Substitutions in an antibody Fv against a bacterial ArsR-type protein

The target was a bacterial HTH arsR-type domain-containing protein: MSAPRFDEVIHAPQRLRIVAMLAPVAGLDFGTVRDALEVSDSVLSKHLKVLEDAGYVKVQKTKRSGRTWTSASLTRAGRSAYEGHVAALRAIVDGAVETAAATE

The starting Fv was: VH: EVQLVQSGAEVKKPGSSVKVSCKASGGTLNNHGVSWVRQAPGQGLEWMGAIIVYFDVTNYAQKFQGRVTITADESTSTAYMELSSLRSEDTAVYYCAREARDKVTLDYWGQGTLVTVSS VL: NFMLTQPHSVSESPGKTVTISCTRSSGSIGDDGVQWYQQRPGSAPTTVIYEDNKRPSGVPDRFSGSIDSSSNSASLTISGLKTEDEADYYCQSQDSSSLEQVFGGGTKLTVL

Computed backbone of the complex, before any changes:
Amino acid sequence: MSAPRFDEVIHAPQRLRIVAMLAPVAGLDFGTVRDALEVSDSVLSKHLKVLEDAGYVKVQKTKRSGRTWTSASLTRAGRSAYEGHVAALRAIVDGAVETAAATE
Amino acid sequence: EVQLVQSGAEVKKPGSSVKVSCKASGGTLNNHGVSWVRQAPGQGLEWMGAIIVYFDVTNYAQKFQGRVTITADESTSTAYMELSSLRSEDTAVYYCAREARDKVTLDYWGQGTLVTVSS
Amino acid sequence: NFMLTQPHSVSESPGKTVTISCTRSSGSIGDDGVQWYQQRPGSAPTTVIYEDNKRPSGVPDRFSGSIDSSSNSASLTISGLKTEDEADYYCQSQDSSSLEQVFGGGTKLTVL
């Protein structure tokens, strides 16, 4: 279980969506992620590069149905960082909710 | 607490299709992955594929690519698995299982659906 | 693509400790999380270990998981064996090269 730790790399809107999408699966091919996010090839490539450079995503060539596909998967470090980031966000939100409940 | 309730047992002819449903109660599928796992009689567990419900994204095991379709209906908290071109070796118990939010860990399993394919 | 190999069966007496192995054929066992599922006869599986060594709420602490890099294997250890532990046990991990989840062949635990 990861300690809360806000992560600026993951917190960017598209990178948060990428990591959230990769978390429950072994990986996804590039086209699937691109289409789900409704972004261009160049936008997705840029974000995957940032995540790969941080050590959070592994980008590799995958063979499926006799074709070579570019795929992305979440590394153990990426999963740990994502869990810590979600915990940090939850602490912020729960704090705001607790304050609102107390004033009501 | 979450319960996954699957549709009832089916008997099918070779070459036909089957569609199994998996309804969540006491919780939601919308922030989760849903996997389908089958078990032939006397055999082990075999992963078929999954859907990430929020993103409407599917991922299929290579063995089933082209024969399996996994879908979900967010409004009814129900996932579906359809397997086509059935053969006798597709006789199995088919399970749905919800993936824990943000993890590849299956935290709740349906009761299973026996599909029998006989000529 | 890798395989996860488990012994077909293991047995041990009540109150004793048993260890079930899960050996990964290629790539490192430590790169992807390892899950363990218990399946009693006629029932759906339930999770007893996730992410190598973590227990879901409600799973007793006599269930433990570990990784051994030198043998490229994971282990499920059950101490203080009880008769209700008699079940099939499956390990599972992720294969990022094939984008699939992989199950071991399963181990039948008999408590004599």

The site centred on the target's P24–D29 loop. Helices flanked it, presenting R17, A20 and M21 in one patch and R76, R79, Y82, E83 and V86 in another, while strands contributed K58, Q60, S71 and S73. Binder residues are marked VH or VL, unmarked ones are the target's, and numbering is sequential along each chain. All structures and binding effects were predicted by a model, not measured.

The first mutant combined VH V57T, VH R101S, VL S97N and VL L99F. VH V57 had rested on L28 and T32, VH R101 lay near R90, VL S97 grazed Q60 and T62, and VL L99 packed against G27, L28, R64 and S71. Predicted binding was much weaker, with no reliable pose. The phenylalanine may have crowded the loop, but its effect was not isolated.

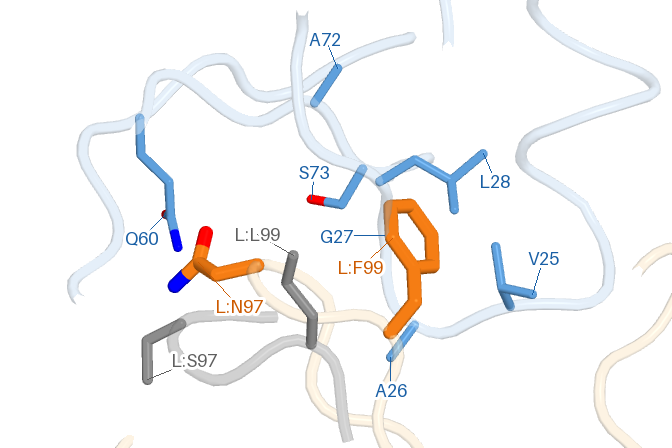
VL L99F and VL S97N overlaid on the earlier pose near G27, L28 and Q60, with old side chains gray, new ones orange and target residues blue. Each close-up shows one of several predicted models, with close polar atoms joined by dashes; the text goes by what most predictions agree on, which may be fewer bonds.

VL Q94F replaced a glutamine lying against A26. The modelled interaction became much weaker, and the Fv could not be placed with confidence. An aromatic ring was probably too bulky so close to the loop.

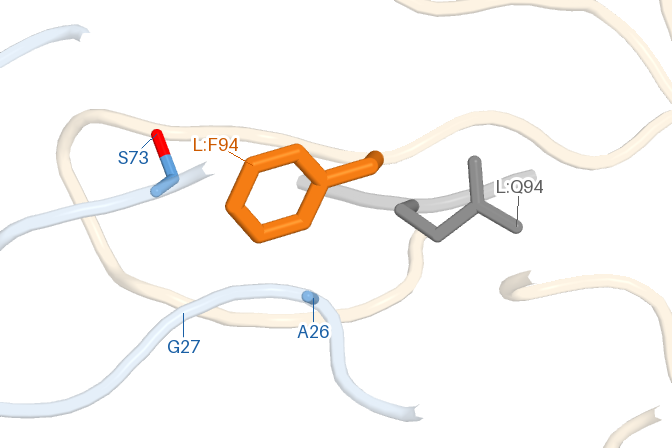
VL Q94F beside A26, G27 and S73.

Next came VL G30Y, VL D32G, VL S96G and VL L99I. The backbones of VL G30 and VL S96 had hydrogen-bonded to R76 and Q60 respectively, VL D32 brushed R76, and VL L99 covered the loop. This mutant came out far behind in the prediction, without a trustworthy pose. Removing one glycine and adding two could have reshaped the VL loops.

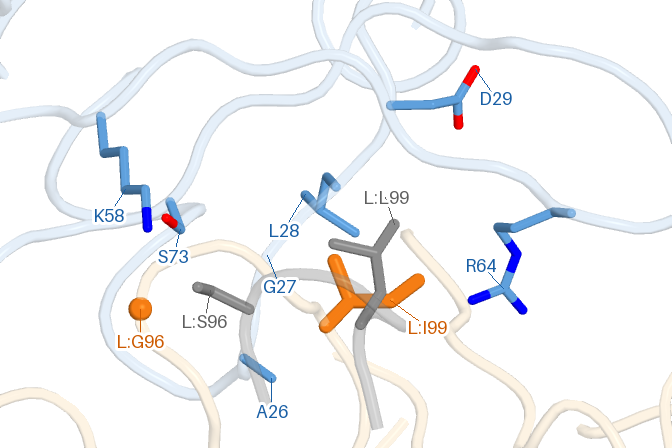
VL L99I and VL S96G overlaid on the earlier pose near L28, K58 and S73.

VH N59E, at an asparagine hydrogen-bonded to the G27 backbone, was joined by VL D32K, VL S96N and VL L99M, at the positions facing R76, Q60 and L28. Predicted binding fell steeply, and the placement was too uncertain to read contacts. A lysine near R76 might have been repelled, though any of the four could have been responsible.

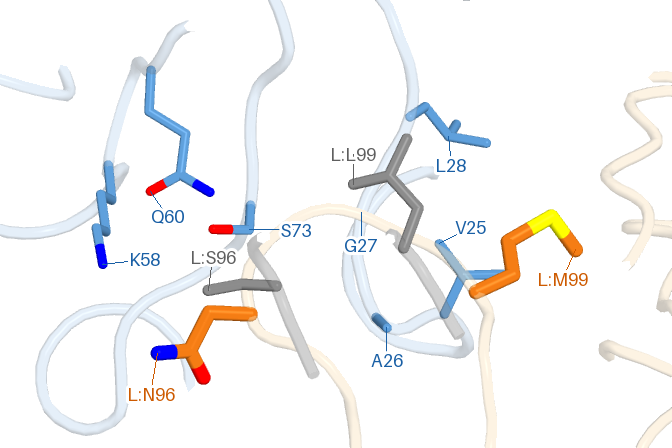
VL L99M and VL S96N overlaid on the earlier pose near L28, K58 and Q60.

VH I52M altered a side chain nestled against M21, P24 and V25. With it came VL D32R beside R76, VL S97M beside Q60 and T62, and VL L99I on the loop. The modelled interaction was far weaker, again with no dependable pose. Charge repulsion and disturbed hydrophobic packing were both plausible, and the start remained the working design.

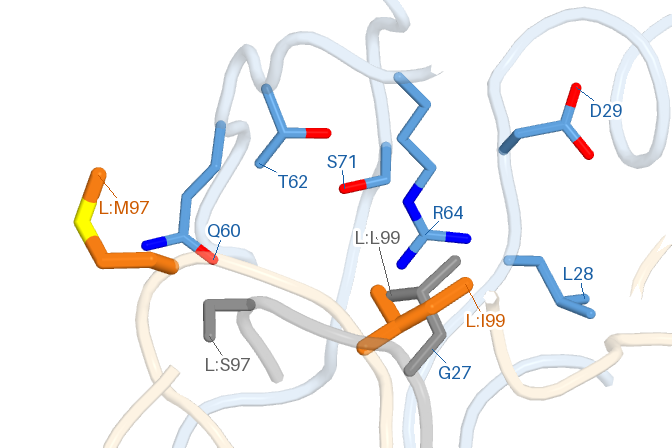
VL L99I and VL S97M near L28, Q60, T62 and R64.

VL S96T added a methyl group to a serine whose backbone bonded to Q60. Predicted binding was much stronger, and this became the working design. The threonine kept that bond, made further hydrogen bonds to K58 and Q60, and packed against K58 and S73. It probably filled a gap over the strands that serine left open.

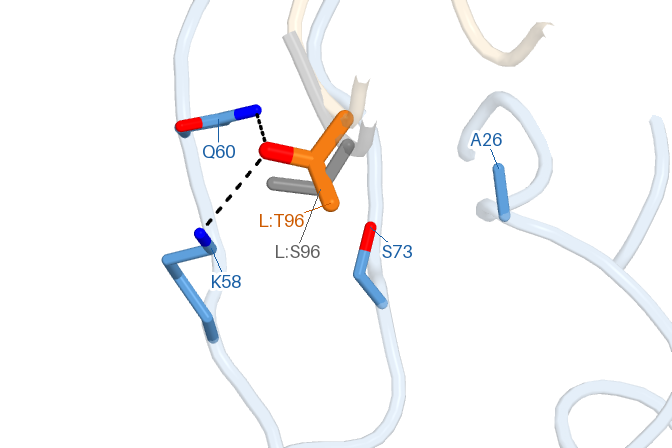
VL S96T with K58, Q60 and S73.

VL G33Y put a ring where glycine had only skimmed R76. The mutant came out ahead in the prediction and was carried forward. The tyrosine lay against R76 and R79, and VH N59 gained packing on L28. Arginines offer long, flat surfaces to aromatic rings, which likely explained the gain.

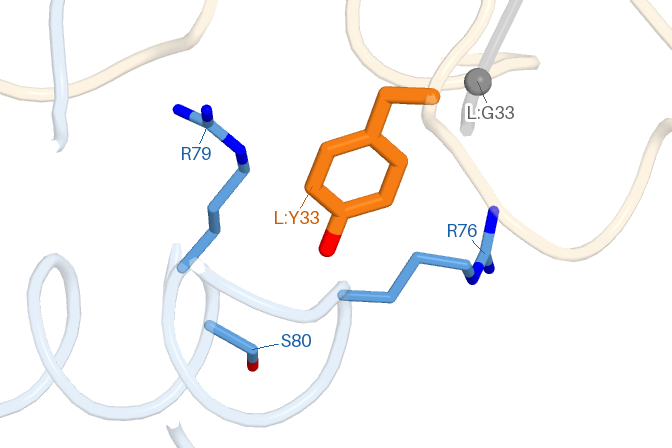
VL G33Y with R76, R79 and S80.

The next mutant carried VH V57L, VH R101W, VL G30D and VL T96Q. VH V57 had touched L28 and T32, VH R101 neighboured R90, VL G30 bonded to R76, and VL T96 engaged K58, Q60 and S73. The modelled interaction weakened sharply. The leucine shifted from L28 toward M21 and A36, the tryptophan met V86 and R90, and the aspartate preserved the backbone bond. The glutamine reached the L74 backbone but left K58. Losing packing on K58 and L28 may have outweighed the additions.

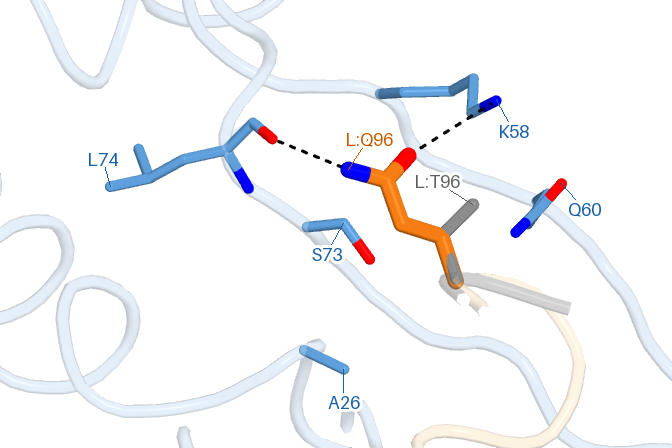
VL T96Q with K58, Q60, S73 and L74.

VH R101L and VL E51R changed residues near like charges, R90 and E83 respectively. They came with VL Q94Y, where glutamine touched A26 and now bonded to R79, and VL T96L over the strands. Predicted binding was much weaker, despite a salt bridge from VL R51 to E83. VH L101 made little contact, VL Y94 lay on V25 and A26 without the R79 bond, and VL L96 lost K58 and S73. The last two were the likeliest causes, given the single substitutions at those positions.

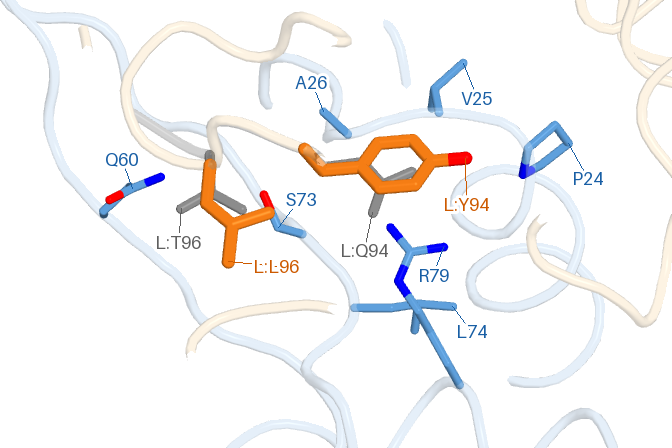
VL T96L and VL Q94Y with V25, A26, Q60 and R79.

VH F55Y added a hydroxyl to a ring seated on R17, A20 and M21. It was accompanied by VL D32E, VL D95T and VL Q101Y, at residues lightly touching R76 or the loop. This fell far behind in the prediction. VH Y55 left R17 and A20 for A36 and L37, VL Y101 bonded to the P24 backbone and met V25 and A26, and the other two stayed peripheral. VL T96 stopped packing on K58, and VH N59 on L28, suggesting a shift across the interface.

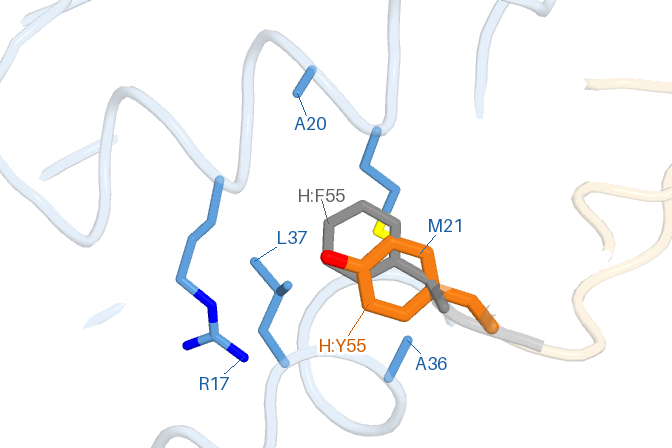
VH F55Y with R17, A20, M21, A36 and L37.

VH G33A, VH E99V, VH R101W and VH D102G were made together. The glycine had grazed P24 and the glutamate had packed against it, while the arginine sat near R90 and the aspartate formed a salt bridge to it. The modelled interaction got stronger, and all four entered the working design. VH A33 and VH V99 both contacted P24, VH W101 covered Y82 and V86, and the VH G102 backbone bonded to R79. VH K103 also paired with E83. Nonpolar groups probably suited the proline and the helix face better than charges, though no single substitution could be credited.

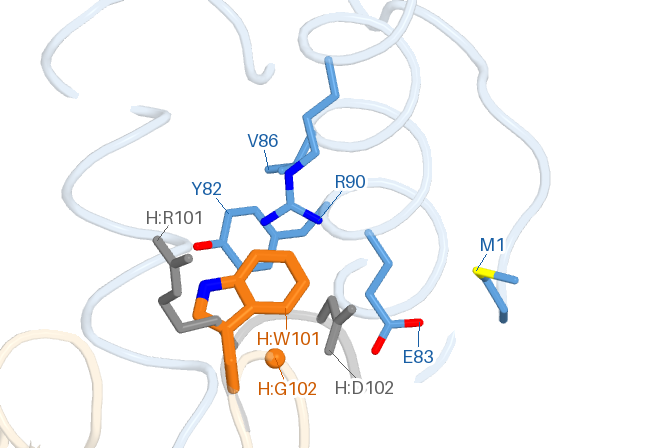
VH R101W and VH D102G with Y82, E83, V86 and R90.

VL L99V shortened a leucine that now touched G27, L28, D29 and S71. Predicted binding was about the same, so leucine stayed. Valine retained G27 and L28, which suggested that the longer reach added little.

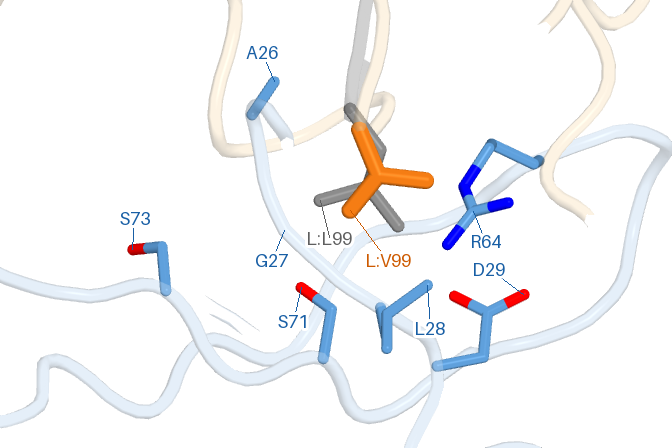
VL L99V with G27, L28, D29 and S71.

VH I52V and VL L99A trimmed two side chains on the loop, while VH W101R removed the ring from Y82 and V86 and VH G102N replaced the glycine bonded to R79. The mutant came out level in the prediction and was not adopted. The valine kept only P24, the alanine touched G27 and W69, and the arginine found no steady partner. The asparagine bonded to and packed against Y82, and VH V57 gained M21 and T32, perhaps offsetting the losses.

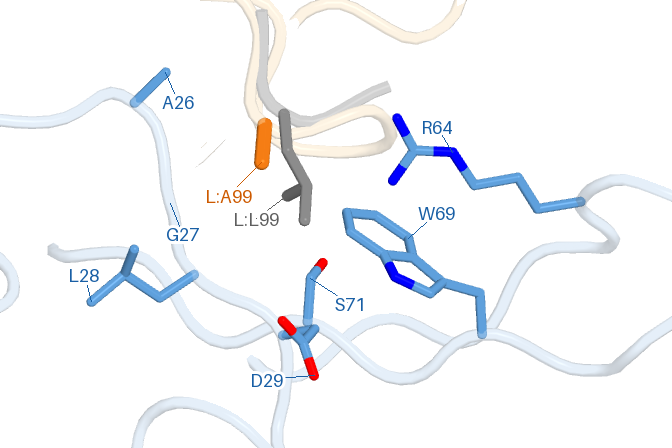
VL L99A with G27, L28 and W69.

VL Q94L exchanged the glutamine on A26 for a nonpolar residue of similar size. The modelled interaction hardly changed, and glutamine was retained. Leucine made the same contact, so size seemed to matter more here than polarity.

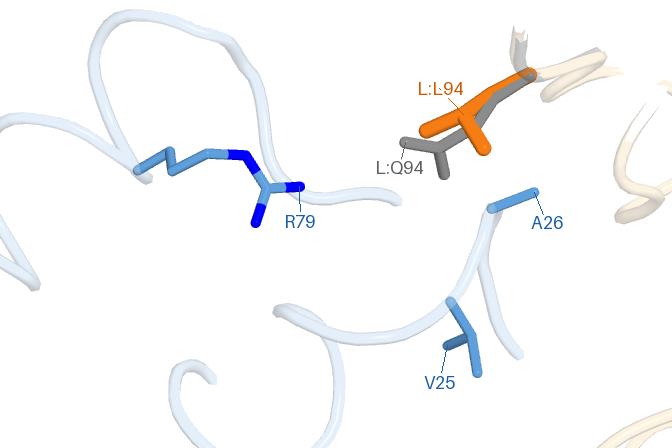
VL Q94L with V25, A26 and R79.

VL T96W replaced the threonine that engaged K58, Q60 and S73. Predicted binding held steady, leaving the working design as it was. Tryptophan lost the hydrogen bonds but spread over K58, S73 and T75, and the broader packing apparently compensated.

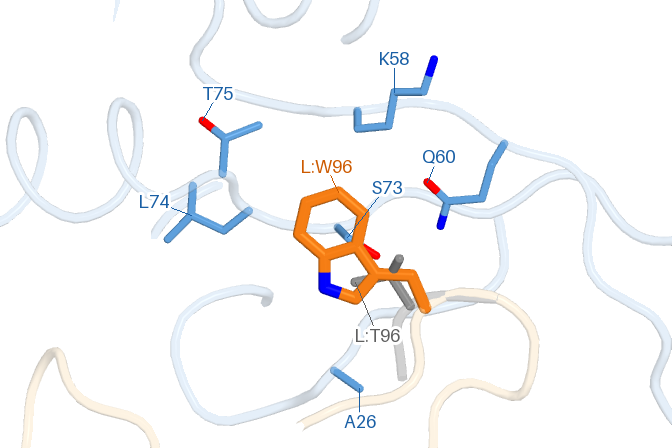
VL T96W with K58, S73 and T75.

VH F55V took the ring off R17, A20 and M21. The prediction put it roughly even with the working design, which kept its phenylalanine. Valine reached only M21, but VH Y54 now packed against A20 and bonded to its backbone, possibly making up the difference.

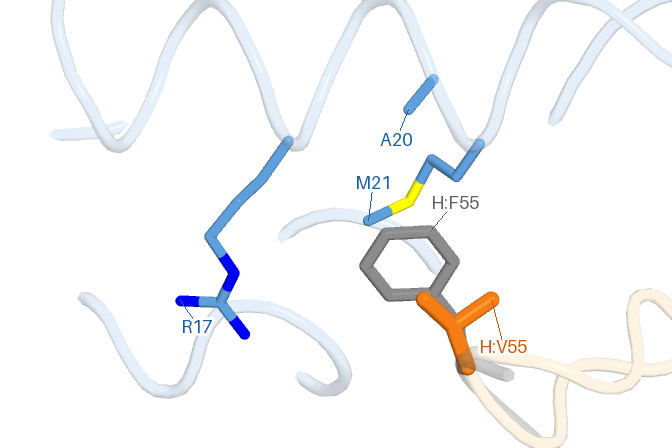
VH F55V with R17, A20 and M21.

The best design overall carried VH G33A, VH E99V, VH R101W, VH D102G, VL G33Y and VL S96T. It had a confidently modelled interface and much stronger predicted binding than the start: VH: EVQLVQSGAEVKKPGSSVKVSCKASGGTLNNHAVSWVRQAPGQGLEWMGAIIVYFDVTNYAQKFQGRVTITADESTSTAYMELSSLRSEDTAVYYCARVAWGKVTLDYWGQGTLVTVSS VL: NFMLTQPHSVSESPGKTVTISCTRSSGSIGDDYVQWYQQRPGSAPTTVIYEDNKRPSGVPDRFSGSIDSSSNSASLTISGLKTEDEADYYCQSQDTSSLEQVFGGGTKLTVL

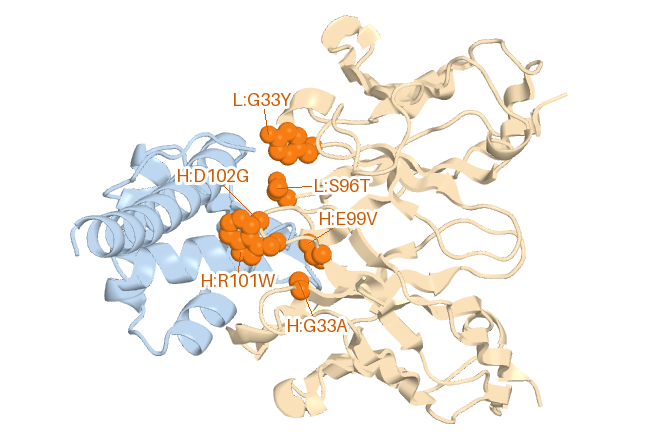
The final complex, with the target pale blue, the Fv pale orange and side chains that differ from the start as orange spheres.

The predictions most clearly favored a side chain at VL 96 that packed against both K58 and S73, either threonine with its hydrogen bonds or tryptophan with its larger surface, and a tyrosine at VL 33 against R76. As a group, they also favored small nonpolar residues at VH 33 and VH 99 around P24, tryptophan at VH 101 over Y82 and V86, and glycine at VH 102, although the last two were replaceable in one combination.

VH 52, VH 55 and VL 99 supplied nonpolar contacts from M21 through the loop, and each tolerated a smaller side chain. VL 94 suited a medium-sized glutamine or leucine against A26, and an aromatic ring there was the clearest thing to avoid. Mutants that gave up packing on both K58 and L28 also had much weaker predicted binding, though each carried several substitutions.